# Reshaping a nanobody against a DUF4440 protein, swap by swap

The starting design was a nanobody (VHH) modelled against a DUF4440 domain-containing protein from Alphaproteobacteria, with all three of its CDR loops touching the target. Every structure and binding effect described here was computed, and none was measured. Residues are numbered sequentially along each chain.

Target sequence: MDDNDAWRNERRLWLEGSDPYRELLDEDCIMAFPAPVGLLRGRSVIIRSLQGIPRWEHLTISEKVMSRIGENFIVLGYLAEARRAEGGPYAACCTSTYHGVGADWKLIQHQHTPVD

Starting nanobody: QVQLQESGGGLVQPGSSLRLSCAASGFTFDDYFMAWVRQAPGKGPEWVSSITFDNSNKWYATSVKGRFSISRDNPSKTLYLQMNSLRPEDSAVYYCARFRHPYGQSEIDYRGQGTQVTVSS

Backbone model:
């Protein structure tokens, strides 16, 4: 997975419905979100939690950093600034970890740390 | 038509236990994450605990971890909070809430009227 693909996949997880989650999430993916959500473990719980919910309509990803460990791990770090039609603006520092074998890449970790 | 009705609060001494209940109606209970939120006088709302669609995934504020236990009974559309080893700082109105998870920002889209818990010697 090249750098542009990784960032494209990350944007899809914010902006699109459940299809990128079915495509990209590892079965045992762990996500950490601000209260009241907390820790979610498992692709099926994560996908179910998103069904029927309006997605983000606008997203700016900035302060992008990437770490690669061998050919098998990509860690993304970034500032997300997002907005929906209803609700106030949202900003968070995020990380995502992808694990790959050959061309088969799966998200294994994601988290939000909200900023002001 | 959506209703969340909390009960089980009261005045108790430190170290006591209480079990809060929340009866849900007017929506598909099983399709929502549920939470307990509390609010003490003069303070903003404080998240206490959350539970996913069933009893498999639960999360607690650090101030209550090890003392409080959240659970749900989907057939009876009821959410519970077992509160053990109660402290004066647990005194608040406790609200049952349902919420949606929009990937990052969660918004409580409905909460009940609350039940008062007062812990004093």
């Amino acid at each position: 997975m090249d750098d542009n693909d990784a960032w494209r996949n990350e944007r899809r997880l914010w902006l699109e419905g459940s299809d990128p989650y079915r495509e990209l999430l590892d079965e045992d993916c762990i996500m950490a979100f601000p209260a009241p959500v907390g820790l979610l473990r498992g692709r099926s719980v994560i996908i179910r939690s998103l069904q029927g919910i309006p997605r983000w309509e606008h997203l700016t990803i900035s302060e992008k950093v990437m770490s690669r460990i061998g050919e098998n791990f990509i860690v993304l770090g970034y500032l997300a600034e997002a907005r929906r039609a209803e609700g106030g603006p949202y900003a968070a520092c995020c990380t995502s970890t992808y694990h790959g074998v050959g061309a088969d890449w799966k998200l294994i970790q994601h988290q939000h740390t909200p900023v002001d | 038509q959506v209703q969340l009705q909390e009960s089980g609060g009261g005045l108790v001494q430190p170290g006591s236990s209480l079990r809060l209940s929340c009866a849900a109606s007017g929506f598909t209970f099983d399709d929502y994450f549920m939470a307990w939120v509390r609010q003490a006088p003069g303070k903003g709302p404080e998240w206490v605990s959350s539970i996913t669609f069933d009893n498999s995934n639960k999360w607690y504020a650090t101030s209550v971890k090890g003392r409080f236990s959240i659970s749900r009974d989907n057939p009876s559309k009821t959410l519970y909070l077992q509160m053990n080893s109660l402290r004066p700082e647990d005194s608040a109105v406790y609200y049952c809430a349902r919420f949606r998870h929009p990937y990052g920002q969660s918004e409580i889209d409905y909460r009940g009227q609350g039940t008062q818990v007062t812990v004093s010697s």

In CDR1, Asp30 and Asp31 engaged target Arg48. CDR2 and framework Trp47 lay along the target's Ala35 to Gly38 loop, with binder Phe53 resting on a nearby helix. CDR3 touched the same loop and set its Tyr103 among target Leu13, Trp14, Tyr21, Met31, Phe33 and His110. Each new design was made from, and compared with, the best so far, called the parent.

## Design 1: p.Ala35Phe + p.Ser106Phe

Binder Ala35 had no stable contact, while Ser106 rested on target Pro36. With both enlarged, the design scored far below the parent. No reliable pose emerged, so crowding by either ring remained a guess.

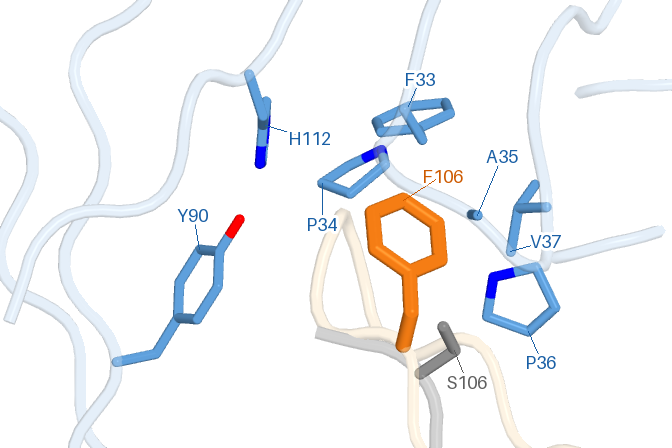
The p.Ser106Phe swap, old side chain gray and new orange, with target residues including Pro36 and Tyr90 in blue. Throughout, dashed lines are the polar contacts of just the one model drawn; the text follows the consensus of the predictions, so the two can differ.

## Design 2: p.Phe99Ile

Phe99 in CDR3 lay against target Pro36 and Val37. Computed binding went down with isoleucine. The pose was uncertain, but a flat ring may cover proline better than a branched side chain does.

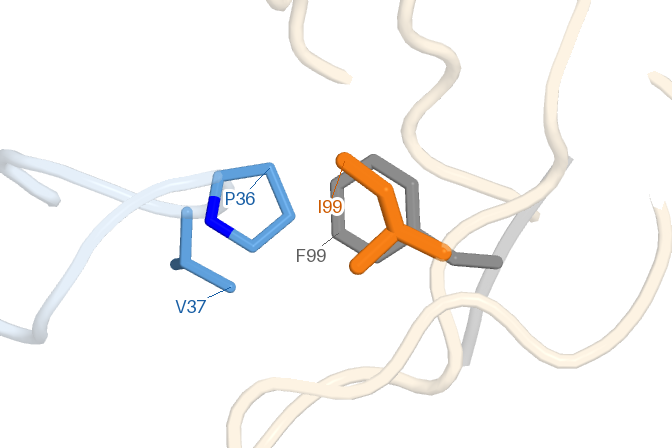
The p.Phe99Ile swap beside target Pro36 and Val37.

## Design 3: p.Asn57Met

Asn57 in CDR2 only grazed the target strand carrying Leu39, Leu40 and Arg41. Methionine was predicted to strengthen binding greatly, and this design became the parent.

Met57 packed against target Leu40, Arg41 and Val45. Binder Trp59 took over from binder Phe33 on target Leu40, and binder Pro102 lost a backbone hydrogen bond. The longer, nonpolar side chain probably covered a greasy patch that a short amide left exposed.

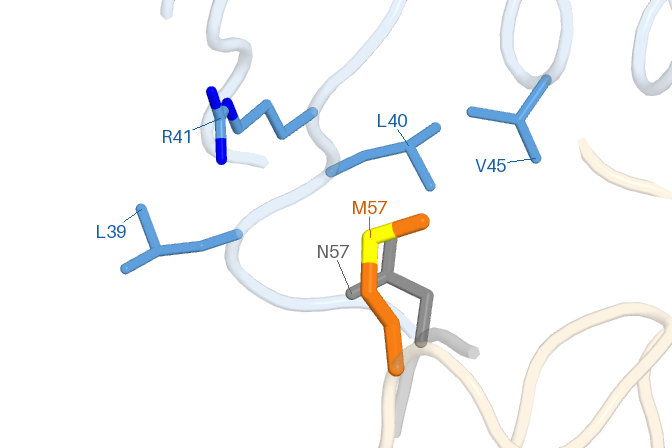
The p.Asn57Met swap with target Leu39, Leu40, Arg41 and Val45.

## Design 4: p.Phe53Glu + p.Tyr103Thr

Binder Phe53 covered target Val45, Arg48 and Ser49, while Tyr103 occupied its aromatic pocket and hydrogen-bonded to target His110. The design was far inferior by the score.

The pose shifted, Glu53 formed a salt bridge with target Arg48, and Thr103 touched only target Phe33. The new charge pairing apparently could not repay the lost packing.

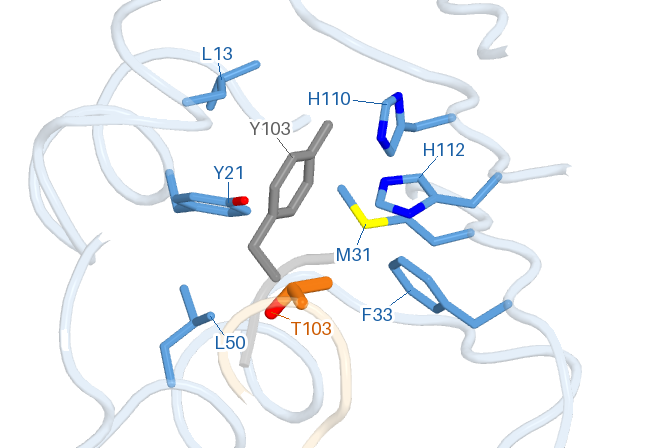
The p.Tyr103Thr swap among target Leu13, Tyr21, Phe33 and His110.

## Design 5: p.Ser50Tyr + p.His101Phe

Ser50 in CDR2 hydrogen-bonded to the backbone of target Pro36, and His101 in CDR3 touched target Phe33 and Val37. Computed binding went down sharply. The nanobody could not be placed with confidence; tyrosine may have been too bulky for the serine's site, though neither swap was tested alone.

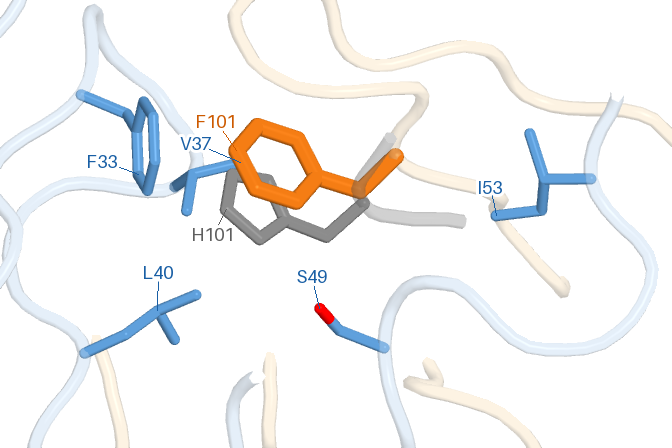
The p.His101Phe swap near target Phe33, Val37 and Leu40.

## Design 6: p.Asp30Thr + p.Gly104Phe

Binder Asp30 and Gly104 used their backbones to hydrogen-bond with target Arg48 and Tyr90, respectively. This pair scored below the parent. Thr30 kept its bond, whereas Phe104 traded its own for contact with target Trp56. Losing glycine's flexibility may have strained CDR3.

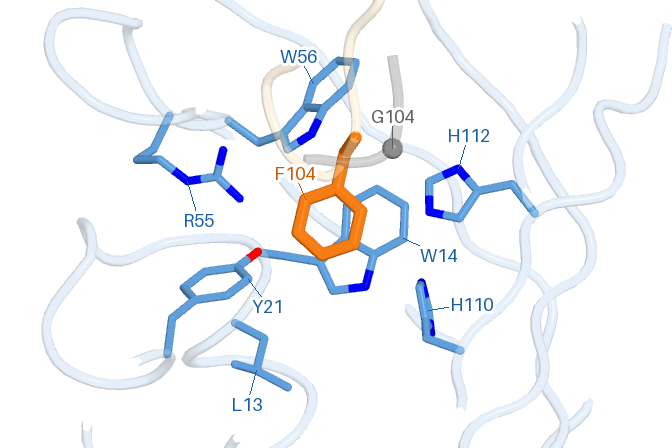
The p.Gly104Phe swap with target Trp14, Arg55 and Trp56.

## Design 7: p.His101Leu + p.Pro102Gly

In CDR3, His101 met target Phe33 and Val37, and Pro102 leaned on target Ile53 and Arg84. Computed binding went up, and both swaps joined Met57 in the parent.

Leu101 kept the old contacts and added target Leu40, Ser49 and Leu50. Gly102 made backbone hydrogen bonds to target Trp56 and Arg84. Leucine plausibly suited this largely nonpolar hollow, while glycine freed the backbone and supplied the NH that proline lacks. Either could have driven the gain.

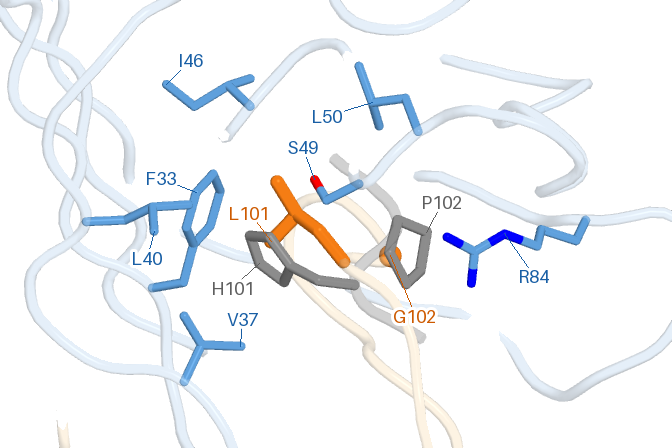
The p.His101Leu + p.Pro102Gly swaps with target Phe33, Leu40, Leu50 and Arg84.

## Design 8: p.Leu101Phe + p.Gln105Pro

Binder Leu101 sat in that hollow, while Gln105 touched target Trp56 and Tyr90 and made a backbone hydrogen bond to target Arg84. The design scored about level with the parent and was not kept.

Phe101 reached the same residues as leucine. Pro105 retained the packing but lost the bond, and binder Asp31 lost its salt bridge. The swaps may have been neutral or may have offset each other.

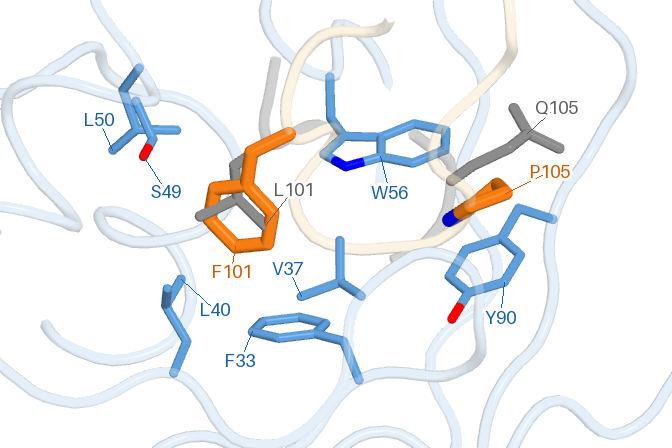
The p.Leu101Phe + p.Gln105Pro swaps with target Phe33, Val37, Trp56 and Tyr90.

## Design 9: p.Trp59Tyr + p.Tyr103Phe

Trp59 in CDR2 spanned target Val37 to Leu40 and hydrogen-bonded to the Leu39 backbone; binder Tyr103 bonded to target His110. Together the swaps were predicted to weaken binding greatly.

Tyr59 kept its bond but packed only against target Leu39. Phe103 stayed in the pocket without the bond to His110. Both swaps preserved aromatic character, so ring size, the missing hydroxyl or both probably mattered.

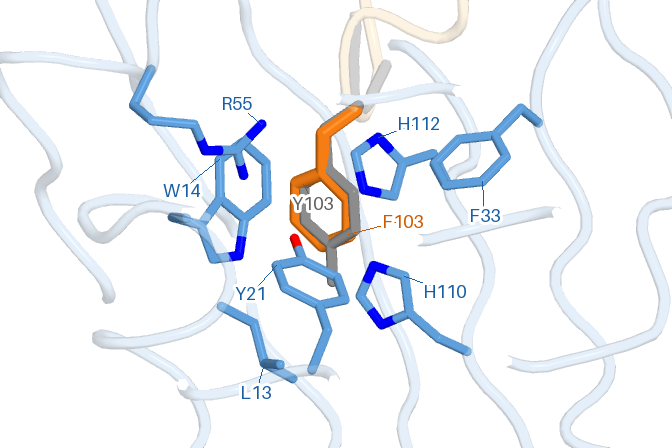
The p.Tyr103Phe swap among target Leu13, Trp14, Tyr21 and His110.

## Design 10: p.Asp31Gln + p.Phe99Gly

Binder Asp31 formed a salt bridge with target Arg48, and Phe99 covered target Pro36 and Val37. The result scored far below the parent and gave no dependable pose. Removing the ring was a plausible cause, given Design 2, but the lost charge could have contributed.

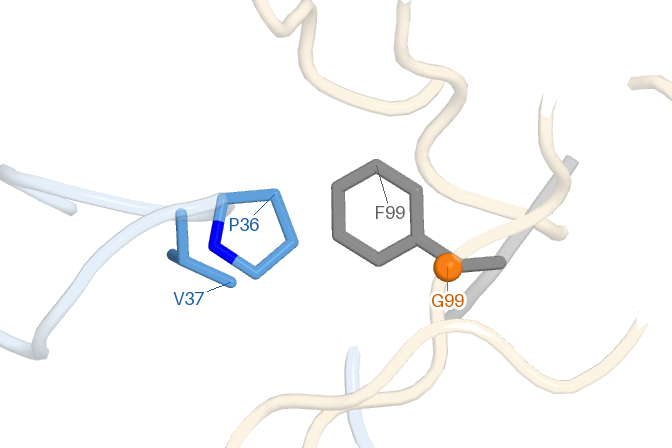
The p.Phe99Gly swap beside target Pro36 and Val37.

## Design 11: p.Trp59Leu + p.Ser106Leu

Binder Trp59 stretched along target Val37 to Leu40, and Ser106 touched target Pro36. With two leucines, computed binding went down steeply.

Leu59 reached only target Ala35, while Leu106 stayed on Pro36. Binder Tyr103 also lost contact with target Leu13, Tyr21 and Met31. Leucine probably could not replace the broad face of tryptophan, and either swap might have unsettled CDR3.

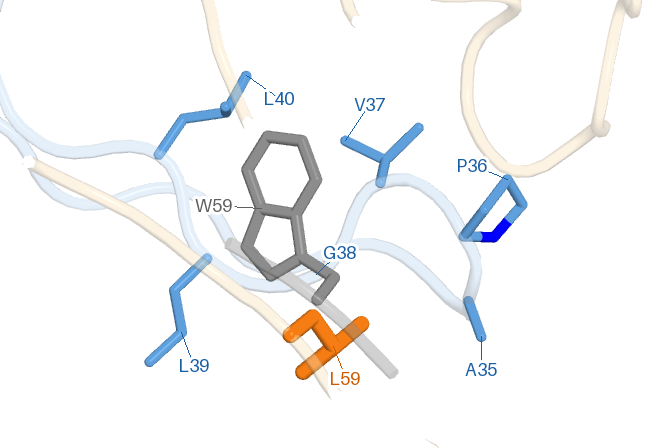
The p.Trp59Leu swap along target Ala35 to Leu40.

## Design 12: p.Gly102Arg + p.Tyr103Arg

The backbone of binder Gly102 bonded to target Trp56 and Arg84, next to the pocket holding Tyr103. By the score, the double arginine was far inferior.

Arg103 kept the tyrosine's hydrogen bonds and gained a salt bridge to target Glu10, but lost much of its packing. Arg102 lay against the positively charged target Arg84. Repulsion and a poorly filled pocket probably outweighed the new bridge.

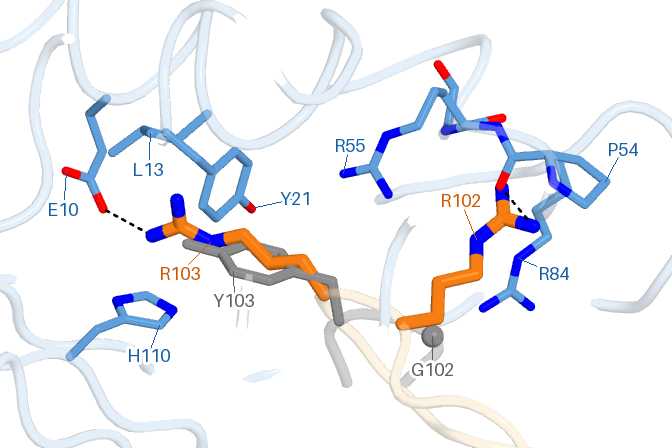
The p.Gly102Arg + p.Tyr103Arg swaps with target Glu10, Trp56, Arg84 and His110.

## Design 13: p.Tyr103Gly + p.Gln105Pro

Binder Tyr103 filled its pocket, and Gln105 engaged target Trp56, Arg84 and Tyr90. The swaps were predicted to weaken binding severely.

Gly103 merely brushed the pocket, Pro105 retained only target Tyr90, and binder Leu101 lost part of its packing. An emptied pocket may have left the surrounding loop unsupported.

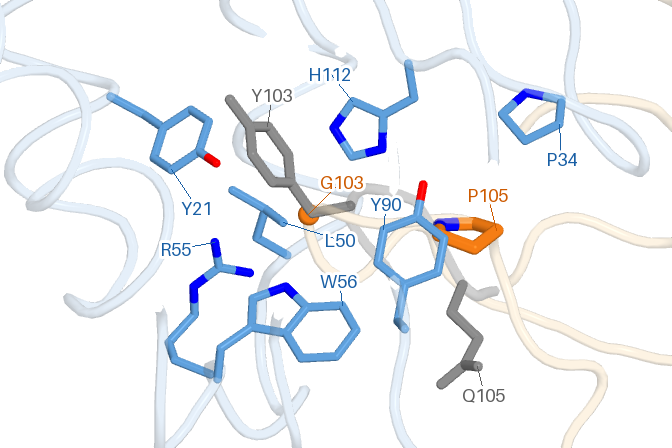
The p.Tyr103Gly + p.Gln105Pro swaps with target Tyr21, Trp56, Tyr90 and His112.

## Design 14: p.Asp31Asn + p.Ser50Leu

Binder Asp31 paired with target Arg48, and Ser50 hydrogen-bonded to the backbone of target Pro36. This design scored far below the parent.

Both interactions disappeared. Leu50 pressed on target Pro36 and Val37, while binder Trp47, Met57 and Trp59 each lost some contact. The added bulk may have pushed these neighbors away, alongside any cost of losing the salt bridge.

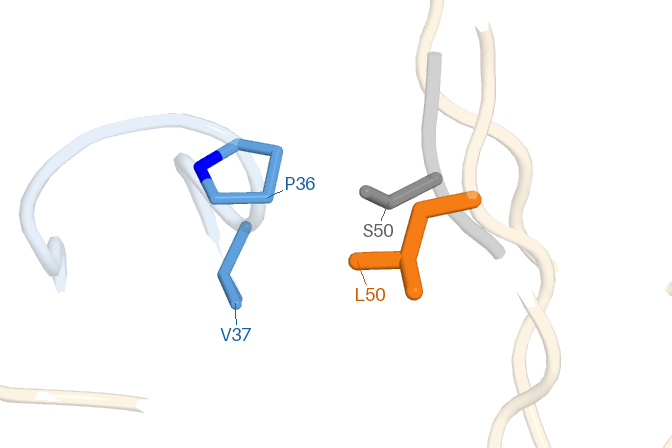
The p.Ser50Leu swap beside target Pro36 and Val37.

## Design 15: p.Trp59Tyr + p.Leu101Arg

Binder Trp59 covered target Val37 to Leu40, and Leu101 nestled among target Phe33, Val37, Leu40, Ser49 and Leu50. Computed binding went down by a wide margin. With no trustworthy pose, the reason was uncertain, but a smaller ring and a charge in a nonpolar hollow were both plausible costs.

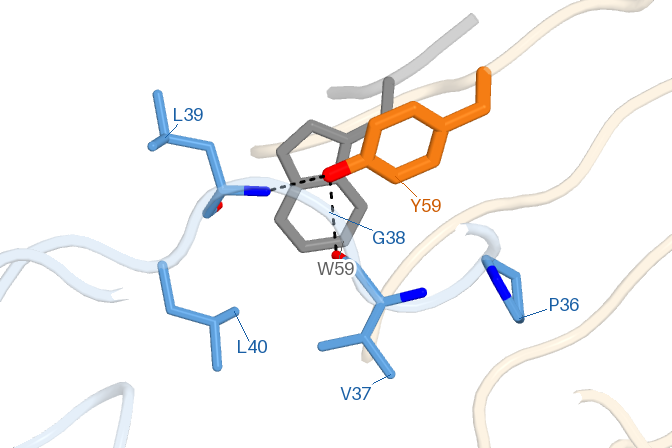
The p.Trp59Tyr swap along target Pro36 to Leu40.

## Design 16: p.Met57Phe + p.Leu101Phe

Binder Met57 lay on target Leu40, Arg41 and Val45, and Leu101 occupied the neighboring hollow. The design was superior by the score and became the parent, retaining Gly102.

Both rings touched the same residues as their predecessors. Elsewhere, binder Phe33 gained contact with target Val37, and Gln105 bonded to the backbone of target Gly88, although Asp31 lost its salt bridge and Tyr103 some packing. The rings may have filled their sites more fully, but the contacts did not clearly explain the gain or assign it to either swap.

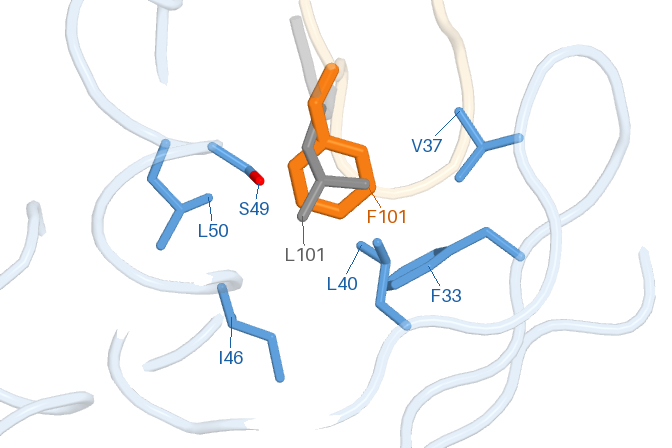
The p.Leu101Phe swap among target Phe33, Val37, Leu40 and Leu50.

## Design 17: p.Ser50Phe + p.Ser106Asp

Both binder serines touched target Pro36, with Ser50 also bonding to its backbone. Replacing them was predicted to weaken binding.

Phe50 met target Pro36 and Val37 without the hydrogen bond, Asp106 made little contact, and binder Phe57 lost its hold on target Leu40. Bulk and charge may both have been poor matches for this nonpolar loop at such close range.

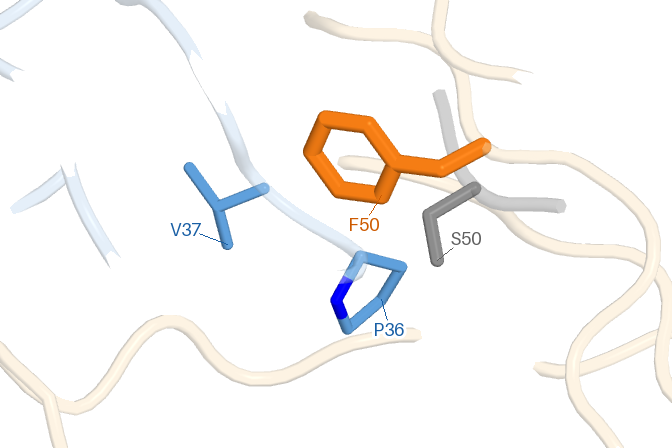
The p.Ser50Phe swap beside target Pro36 and Val37.

## Design 18: p.Phe57Asn + p.Tyr103Phe

Binder Phe57 covered target Leu40, Arg41 and Val45, and Tyr103 hydrogen-bonded to target His110. The design scored below the parent.

The restored Asn57 again only skimmed the strand, while Phe103 filled the pocket but lacked the side-chain bond. Both losses were likely costs, consistent with Designs 3 and 9.

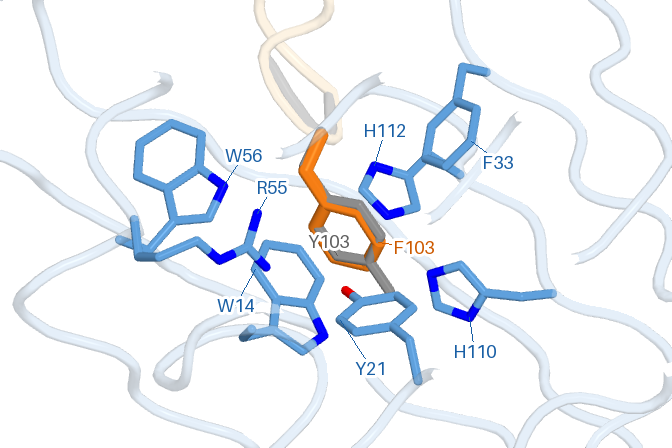
The p.Tyr103Phe swap with target Trp14, Tyr21, Trp56 and His110.

## Design 19: p.Phe33Leu + p.Gln105Leu

Phe33 in CDR1 touched target Val37 and Ser49. Binder Gln105 lay against target Trp56 and Tyr90 and bonded to target Arg84 and Gly88. Computed binding went down sharply.

Leu33 had no lasting contact, while Leu105 lost only the Gly88 bond. Binder Phe57 and Trp59 also lost interactions, suggesting that the CDR1 ring may have helped position CDR2, though its share was not isolated.

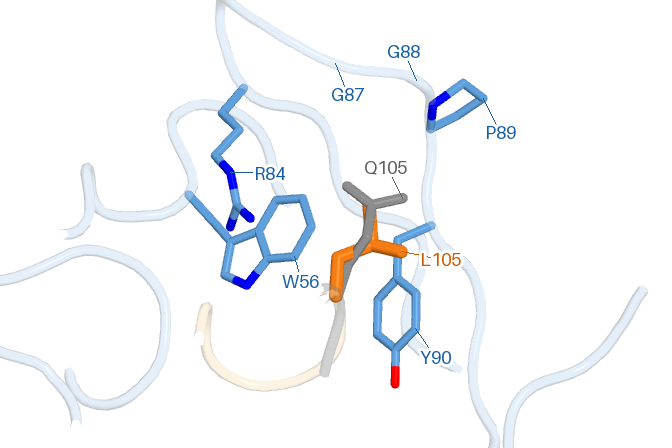
The p.Gln105Leu swap with target Trp56, Arg84, Gly88 and Tyr90.

## The best design and what the target favored

Design 16 was the best overall. It carried p.Asn57Phe + p.His101Phe + p.Pro102Gly relative to the start, scored far above it, and had a confidently predicted interface.

Final nanobody: QVQLQESGGGLVQPGSSLRLSCAASGFTFDDYFMAWVRQAPGKGPEWVSSITFDNSFKWYATSVKGRFSISRDNPSKTLYLQMNSLRPEDSAVYYCARFRFGYGQSEIDYRGQGTQVTVSS

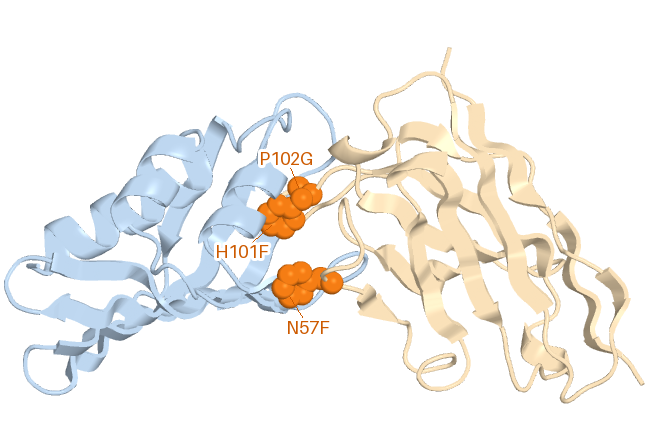
The final complex, with the target pale blue, the binder pale orange and the side chains that differ from the start as orange spheres.

The predictions favored large nonpolar side chains at binder position 57, over target Leu40 and Val45, and at 101, in the hollow by target Phe33 and Leu50, paired with glycine at 102. Only at 57 was a gain traced to a single swap.

They also favored keeping the binder's aromatic anchors: Tyr103 with its hydroxyl toward target His110, Trp59 along target Val37 to Leu40, Phe99 over target Pro36, and Phe33 beside target Val37. Serine appeared best at binder positions 50 and 106. Apart from Phe99, these preferences rested on paired swaps.

The designs that fared poorly generally shrank those rings, crowded the target's Pro36 loop, or put charge into nonpolar sites or positive charge beside target Arg84. New salt bridges did not rescue lost packing, and the best design did without the one at binder Asp31. Above all, the predictions favored close nonpolar fit, supported by hydrogen bonds to the target's backbone and His110.